The target, the dehydratase FabZ from Enterobacterales, poses a problem of mixed chemistry. Its strands expose aromatic and aliphatic side chains among lysines and acidic residues, so a binder must cover greasy surface while leaving nearby charges with water or a polar partner.

Target sequence: MNNKNCCITDINEILYTLPHRYPFILVDKVIAFKKFKFLDAIKNISINEPYFQGHFPKTPIYPGVLLLESMIQTTNILLYKSINQKNIKNKEICYLTGIDNARFKKPAFPGDQIIINSIIEKKKKCFIRFYSIAKINNKIICQAKITCMRVFKKKF

Starting design, a helical minibinder of 76 residues: GRKSDRRFARKLTREARREFRELLKGVRTAAARRQAKRVRRAMRRARAKNKAPFAEFMVAYHQLLVQMHRLEALQQ

Predicted structure:
């Protein structure tokens, strides 16, 4: 198969990996993955998304906080795939504990395809820090450091 | 801060160089040698970004990881 930027993980596998559901599932495909190193994902922006009714009337702009959420969900997939965990076997969860240095550089609009690069920056005990980059047409539109705590589900 | 970001950039580059050194031990084909050259180029570009904004370094670092993954795949 010569289409290496095609789907490594389709939406069905994402739905088994993440607990998020419509309208709050914000990752469409995984296109590259290296265990405990990085994961690349796609989020397509559609005019049909419910958020454009309010953000903003006559001026559809994808909300920056939802772009950040898509980046966080991408880091969740990176972690869960790296520890070989699926939703049914949900022994660990990625509890968001911090977002640092978030910068929103360019807006996203309906029709845009966002490529998200999630990279593990460091691991320490139960904490993992990720660096996440969102791009449209190879230009950075958002970046952030995302910290999560790995929590064993039985403790909750 | 900027000082801790530069420290992390150096750490990430050192780890990648160590991993690349291991990958080089398995290079056997002309295709793998060509890909190893691409990894070296990506490594230089990431190191050149050591004093750049951290986002720019991380873009270059991500490309380095991709090129190393491609080299690894050629040796499977």
């Amino acid at each position: 198969m010569n289409n290496k930027n095609c789907c490594i993980t389709d939406i069905n596998e994402i739905l088994y990996t993440l607990p998020h559901r419509y309208p709050f599932i914000l990752v469409d495909k995984v296109i590259a993955f290296k265990k405990f190193k990085f994961l690349d994902a796609i989020k397509n922006i559609s005019i049909n998304e419910p958020y454009f009714q309010g953000h903003f009337p006559k001026t559809p702009i994808y909300p920056g906080v939802l772009l950040l959420e898509s980046m966080i969900q991408t880091t969740n997939i990176l972690l869960y795939k790296s520890i070989n965990q699926k939703n049914i076997k949900n022994k660990e969860i990625c509890y968001l504990t911090g977002i640092d240095n978030a910068r929103f550089k360019k807006p996203a609009f309906p029709g845009d395809q966002i490529i998200i690069n999630s990279i593990i920056e460091k691991k320490k005990k139960c904490f993992i820090r990720f660096y996440s980059i969102a791009k449209i047409n190879n230009k950075i539109i958002c970046q952030a450091k995302i910290t999560c705590m790995r929590v064993f589900k039985k403790k909750f | 801060g900027r000082k801790s970001d530069r420290r992390f950039a150096r750490k990430l580059t050192r780890e990648a160089r160590r991993e690349f050194r291991e990958l080089l031990k398995g290079v056997r084909t002309a295709a793998a040698r060509r890909q190893a050259k691409r990894v070296r180029r990506a490594m230089r570009r990431a190191r050149a970004k050591n004093k750049a904004p951290f986002a720019e370094f991380m873009v270059a670092y991500h490309q380095l990881l991709v090129q190393m993954h491609r080299l690894e795949a050629l040796q499977q």

All structures and binding effects here are computed estimates that only experiments could confirm. Each candidate is made from the baseline, the best design so far, and every replacement is in the binder.

## Candidate 1

Is F8Q predicted to enhance binding to the target?

Prediction: Yes, greatly, and it becomes the baseline. In helix 1, phenylalanine rests against target K122, whereas glutamine lies against target E121 and hydrogen-bonds to its backbone. An amide probably suits this charged edge better than a ring. Elsewhere, binder L12 and L65 gain contacts with target E121 and K37, respectively, and binder H69 hydrogen-bonds to the target's F33 backbone.

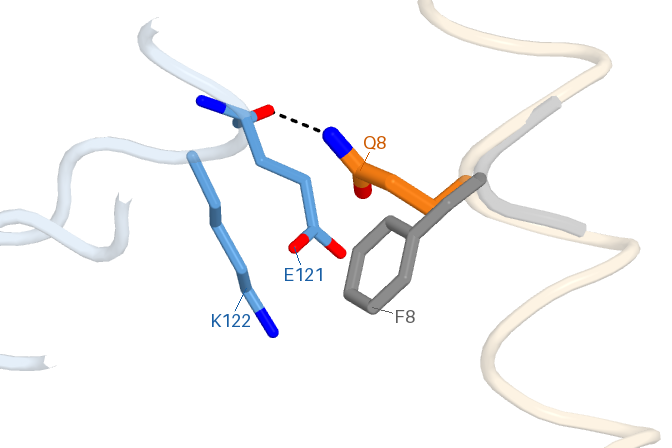
F8Q, with the old side chain gray, the new one orange, and target E121 and K122 blue. Throughout, dashed lines are the polar contacts of just the one model drawn; the text counts only contacts that most of the models share.

## Candidate 2

Would you keep L12F + L65P or drop it?

Prediction: Drop it; expected binding suffers badly. In the baseline, binder L12 touches target E121, and binder L65 meets target K37 and F38. The candidate cannot be placed reliably. Proline may disrupt helix 3, but its effect is not separated from that of L12F.

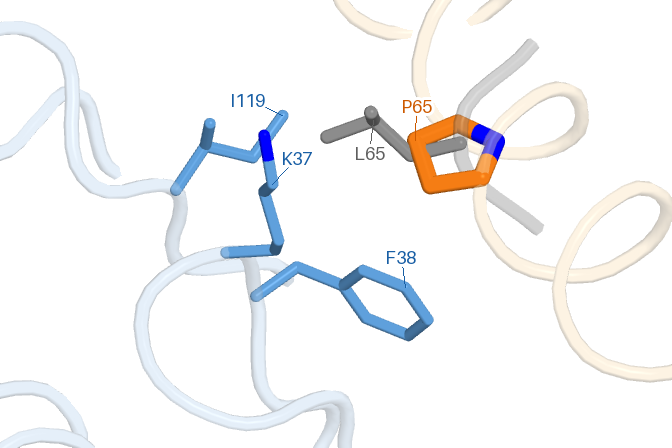
L65P with target K37, F38 and I119.

## Candidate 3

Would V59N + A73K be a gain or a loss for modelled binding?

Prediction: A gain, and both helix 3 replacements carry forward. Asparagine keeps valine's contact with target I140 and adds a hydrogen bond to target K135, while binder A55 picks up target Q143. Position 73 has no lasting contact before or after. The hydrogen bond is a plausible cause, though neither replacement is tested alone.

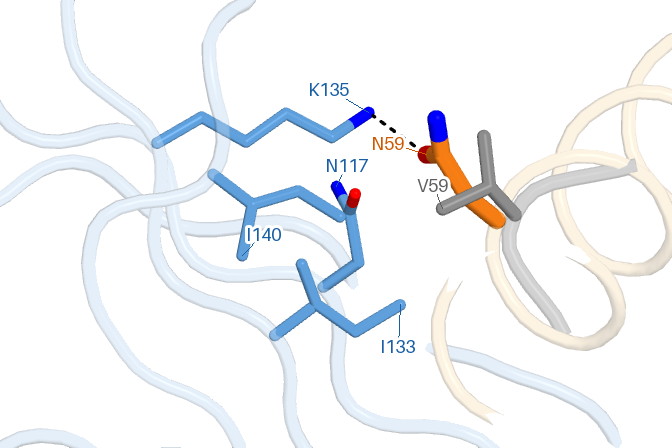
V59N with target N117, I133, K135 and I140.

## Candidate 4

True or false: H62N + H69W is predicted to bind less tightly than the baseline.

Prediction: True, far less tightly. Binder H62 nestles among target F38, D40, N117 and I119, hydrogen-bonding to D40, while binder H69 touches target K34 and F38. With both replaced, no dependable complex emerges. Asparagine may be too short for the first site, or tryptophan too bulky for the second.

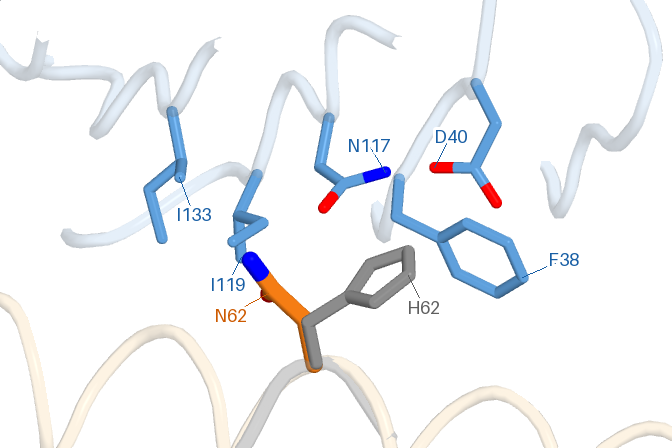
H62N laid onto the baseline pose, with target F38, D40, N117 and I119.

## Candidate 5

Does A55V strengthen computed binding?

Prediction: No, it gets much weaker. Alanine in helix 3 sits against target Y131 and Q143. With valine, the binder shifts, and the residue only grazes target T97, G98 and I99. These contacts do not explain why two extra methyl groups move the binder.

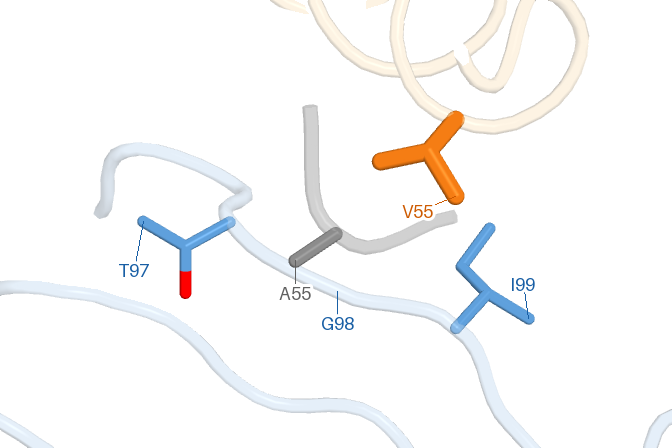
A55V with target T97, G98 and I99, the old binder laid onto the new pose.

## Candidate 6

Is F54K + V66W expected to enhance binding?

Prediction: No, it reduces binding sharply. Binder F54 lies against target E121, Y131 and K145, and binder V66 against target F38; the candidate finds no convincing fit. Lysine sacrifices aromatic packing and could repel K145, while tryptophan could crowd F38.

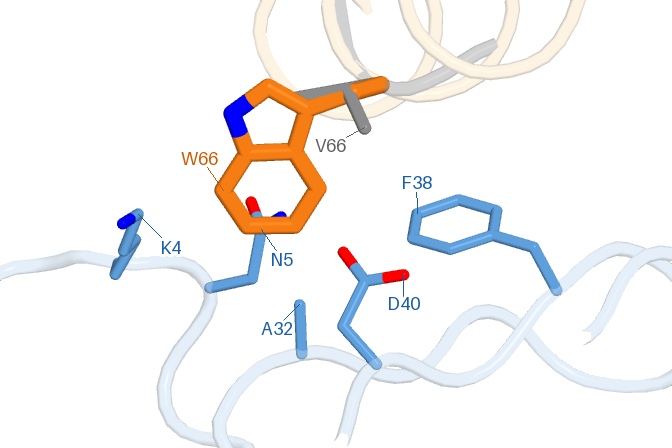
V66W laid onto the baseline pose, with target K4, F38 and D40.

## Candidate 7

Would you keep E19F + E72N or drop it?

Prediction: Drop it; modelled binding suffers heavily. Binder E19 and E72 form salt bridges with target K37 and K34, respectively. Both charges disappear, and the binder's placement becomes uncertain, suggesting that pairing with at least one of these lysines matters.

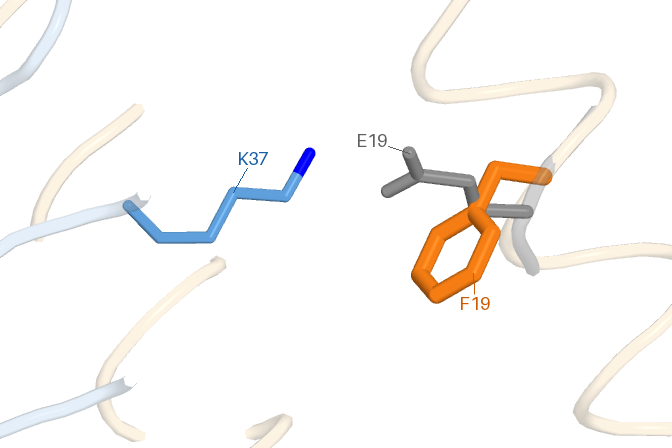
E19F laid onto the baseline pose, with target K37.

## Candidate 8

Would F54Q + M58Q be a gain or a loss for predicted binding?

Prediction: A large loss. Both glutamines touch target Y131 and hydrogen-bond to target E121, and the binder's A55 backbone gains a hydrogen bond to Y131. However, phenylalanine's contact with target K145 and methionine's with target I119 are gone. The new bonds apparently cannot repay the lost hydrophobic packing and the cost of stripping water from two amides.

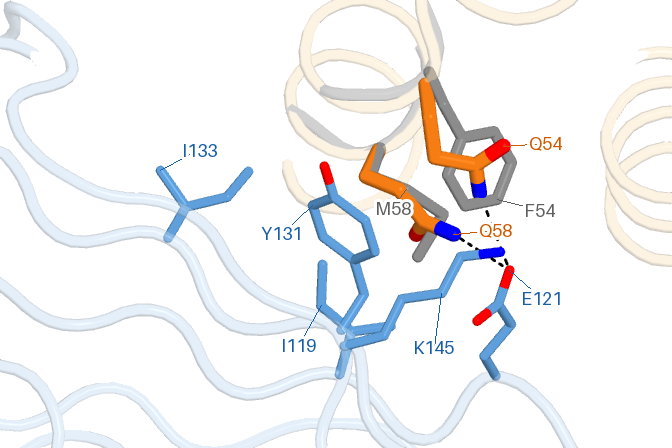
F54Q + M58Q with target I119, E121, Y131 and K145.

## Candidate 9

True or false: F54M + Y61F is expected to bind less tightly than the baseline.

Prediction: True, by a wide margin. The binder docks differently: position 54 trades target E121, Y131 and K145 for A102, and position 61 trades target I119 for target V65 and L66. Although both replacements look conservative, the ring at 54 or the hydroxyl at 61 may help specify the original arrangement.

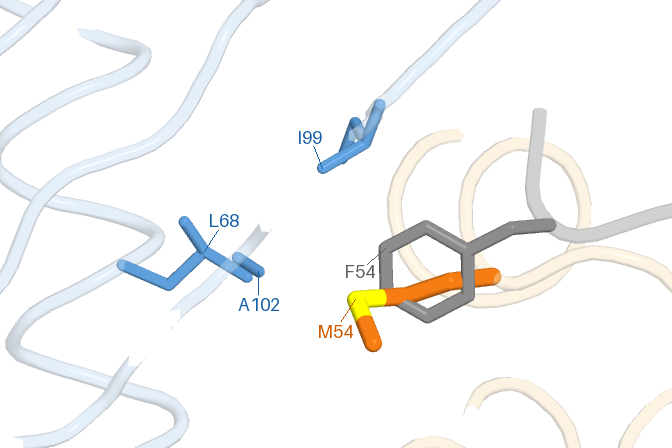
F54M with target L68, I99 and A102, the old binder laid onto the new pose.

## Candidate 10

Does S4E strengthen modelled binding?

Prediction: No, it stays about the same, and the baseline stands. Neither side chain holds a target contact from the start of helix 1, which probably explains why the added charge matters little.

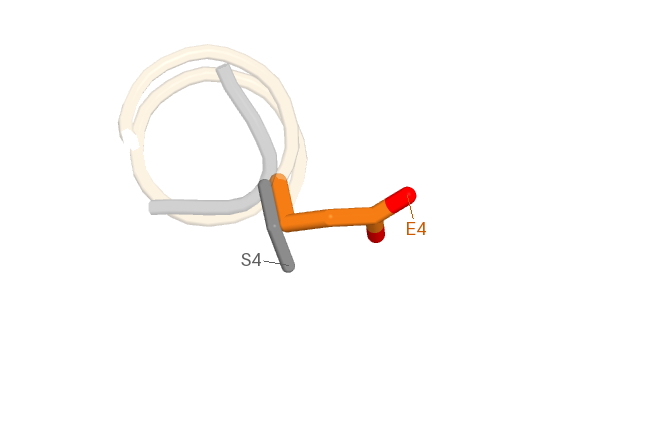
S4E, with no target residue close enough to draw.

## Candidate 11

Is Q8F + L65I predicted to enhance binding?

Prediction: No, it reduces binding severely, and the placement is unreliable. Q8F removes the amide that bonds to the target's E121 backbone, undoing candidate 1's replacement. Isoleucine, branched nearer the backbone, might also fit target K37 and F38 less well than leucine.

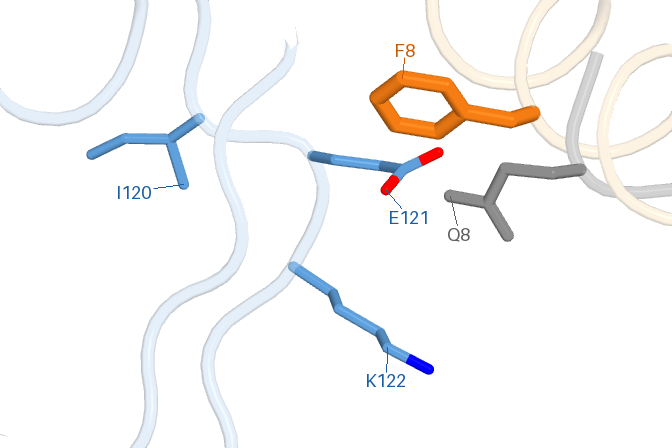
Q8F with target I120, E121 and K122.

## Candidate 12

Would you keep L65H + H69N or drop it?

Prediction: Drop it; computed binding suffers. Histidine at 65 retains leucine's contacts with target K37 and F38 but is more polar. Asparagine at 69 keeps target K34 and loses F38. Poorer coverage of that aromatic ring is a reasonable explanation.

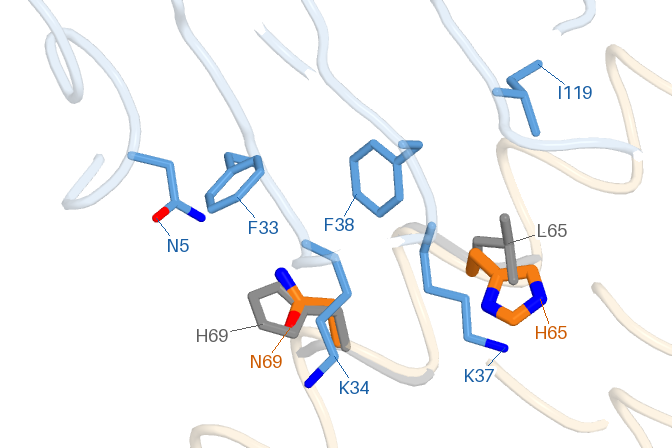
L65H + H69N with target F33, K34, K37 and F38.

## Candidate 13

Would A55S + V66P be a gain or a loss for expected binding?

Prediction: A steep loss, with no trustworthy bound structure. Serine adds a hydroxyl where alanine meets target Y131 and Q143, and proline replaces the valine beside target F38. Proline lacks a backbone hydrogen-bond donor and may distort helix 3, though serine could contribute.

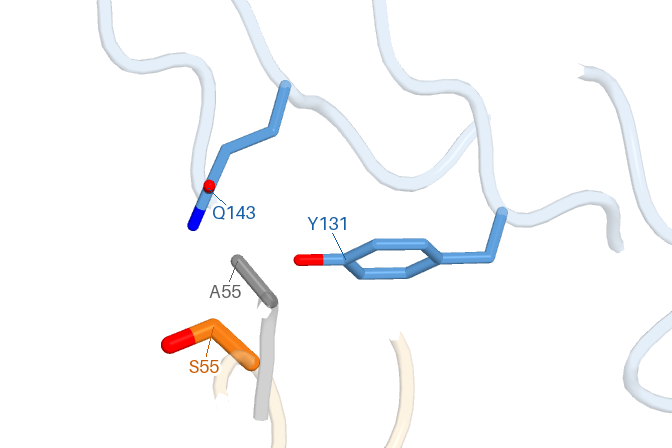
A55S with target Y131 and Q143.

## Candidate 14

True or false: F54Y + A55V is modelled as binding less tightly than the baseline.

Prediction: True, much less tightly. Both replacements enlarge residues that touch target Y131, and the new contacts cannot be assigned with confidence. A55V alone already fares poorly on this baseline, so the effect of the tyrosine hydroxyl is unclear.

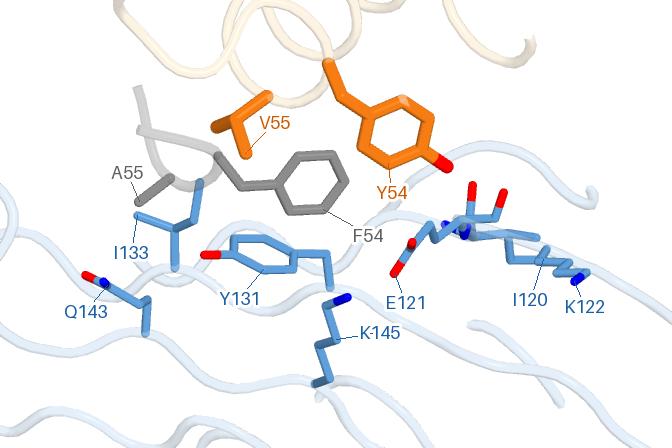
F54Y + A55V laid onto the baseline pose, with target E121, Y131, Q143 and K145.

## Candidate 15

Does R33K + H69Y strengthen predicted binding?

Prediction: No, it gets far weaker, and the binder has no well-defined position. Binder R33 in helix 2 has no regular target partner, whereas binder H69 meets target K34 and F38. The larger tyrosine is therefore the likelier cause, though it is not isolated.

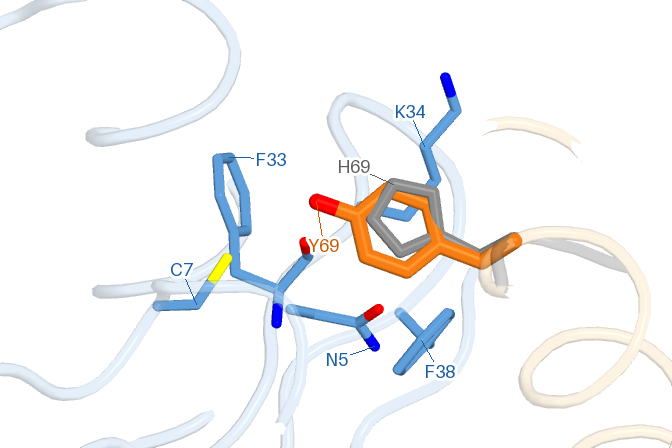
H69Y laid onto the baseline pose, with target F33, K34 and F38.

## Candidate 16

Is N50L + A55V expected to enhance binding?

Prediction: Yes, it enhances binding, and both replacements are kept. Valine retains alanine's contacts with target Y131 and Q143 and also reaches target I133, plausibly extending the hydrophobic packing. Comparison with candidate 5 shows that N50L changes how valine fares. Yet loop position 50 has no persistent target contact in either form, so the contacts leave this rescue unexplained.

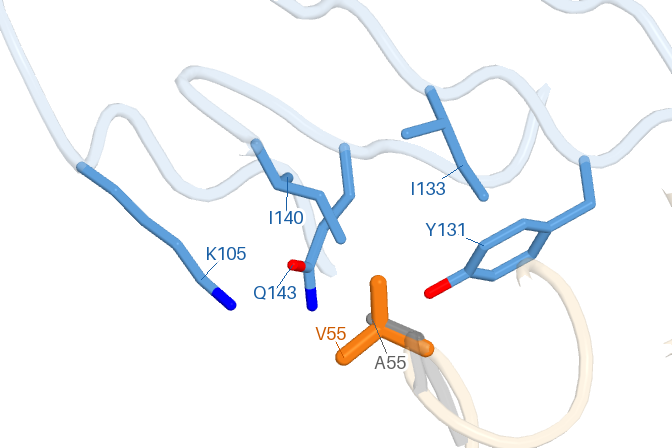
A55V with target Y131, I133 and Q143.

## What the target wants

Candidate 16 is best overall. It carries F8Q + N50L + A55V + V59N + A73K and is predicted to bind far better than the start, with a confidently modelled interface.

Final sequence: GRKSDRRQARKLTREARREFRELLKGVRTAAARRQAKRVRRAMRRARAKLKAPFVEFMNAYHQLLVQMHRLEKLQQ

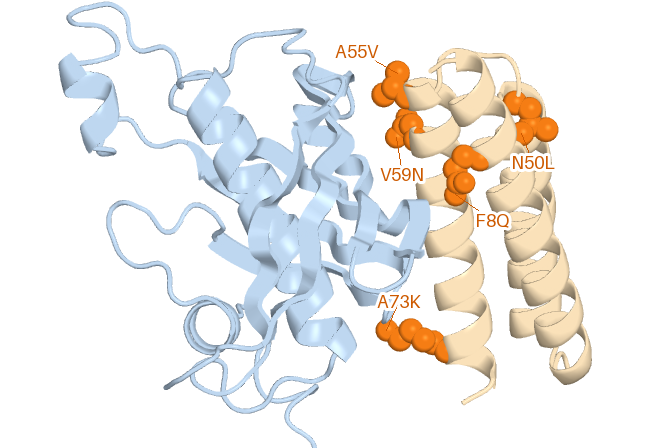
The final complex, with the target pale blue, the binder pale orange, and side chains that differ from the start as orange spheres.

The predictions favor a largely hydrophobic face on binder helix 3: F54, M58 and Y61 over the target's Y131 and I119 patch, and binder L65 and V66 against target F38. Valine at 55 is favored only alongside leucine at 50.

Around that face, they favor polar side chains with specific partners: glutamine at 8 for the target's E121 backbone, asparagine at 59 for target K135, histidines at 62 and 69 for target D40 and the F33 backbone, and acids at 5, 19 and 72 for target K145, K37 and K34.

Most losses involve paired replacements, so individual blame remains tentative. The predictions nonetheless argue against putting proline in helix 3, resizing the interface histidines, removing the salt bridges, or trading the central hydrophobic side chains for polar ones, even when that adds hydrogen bonds.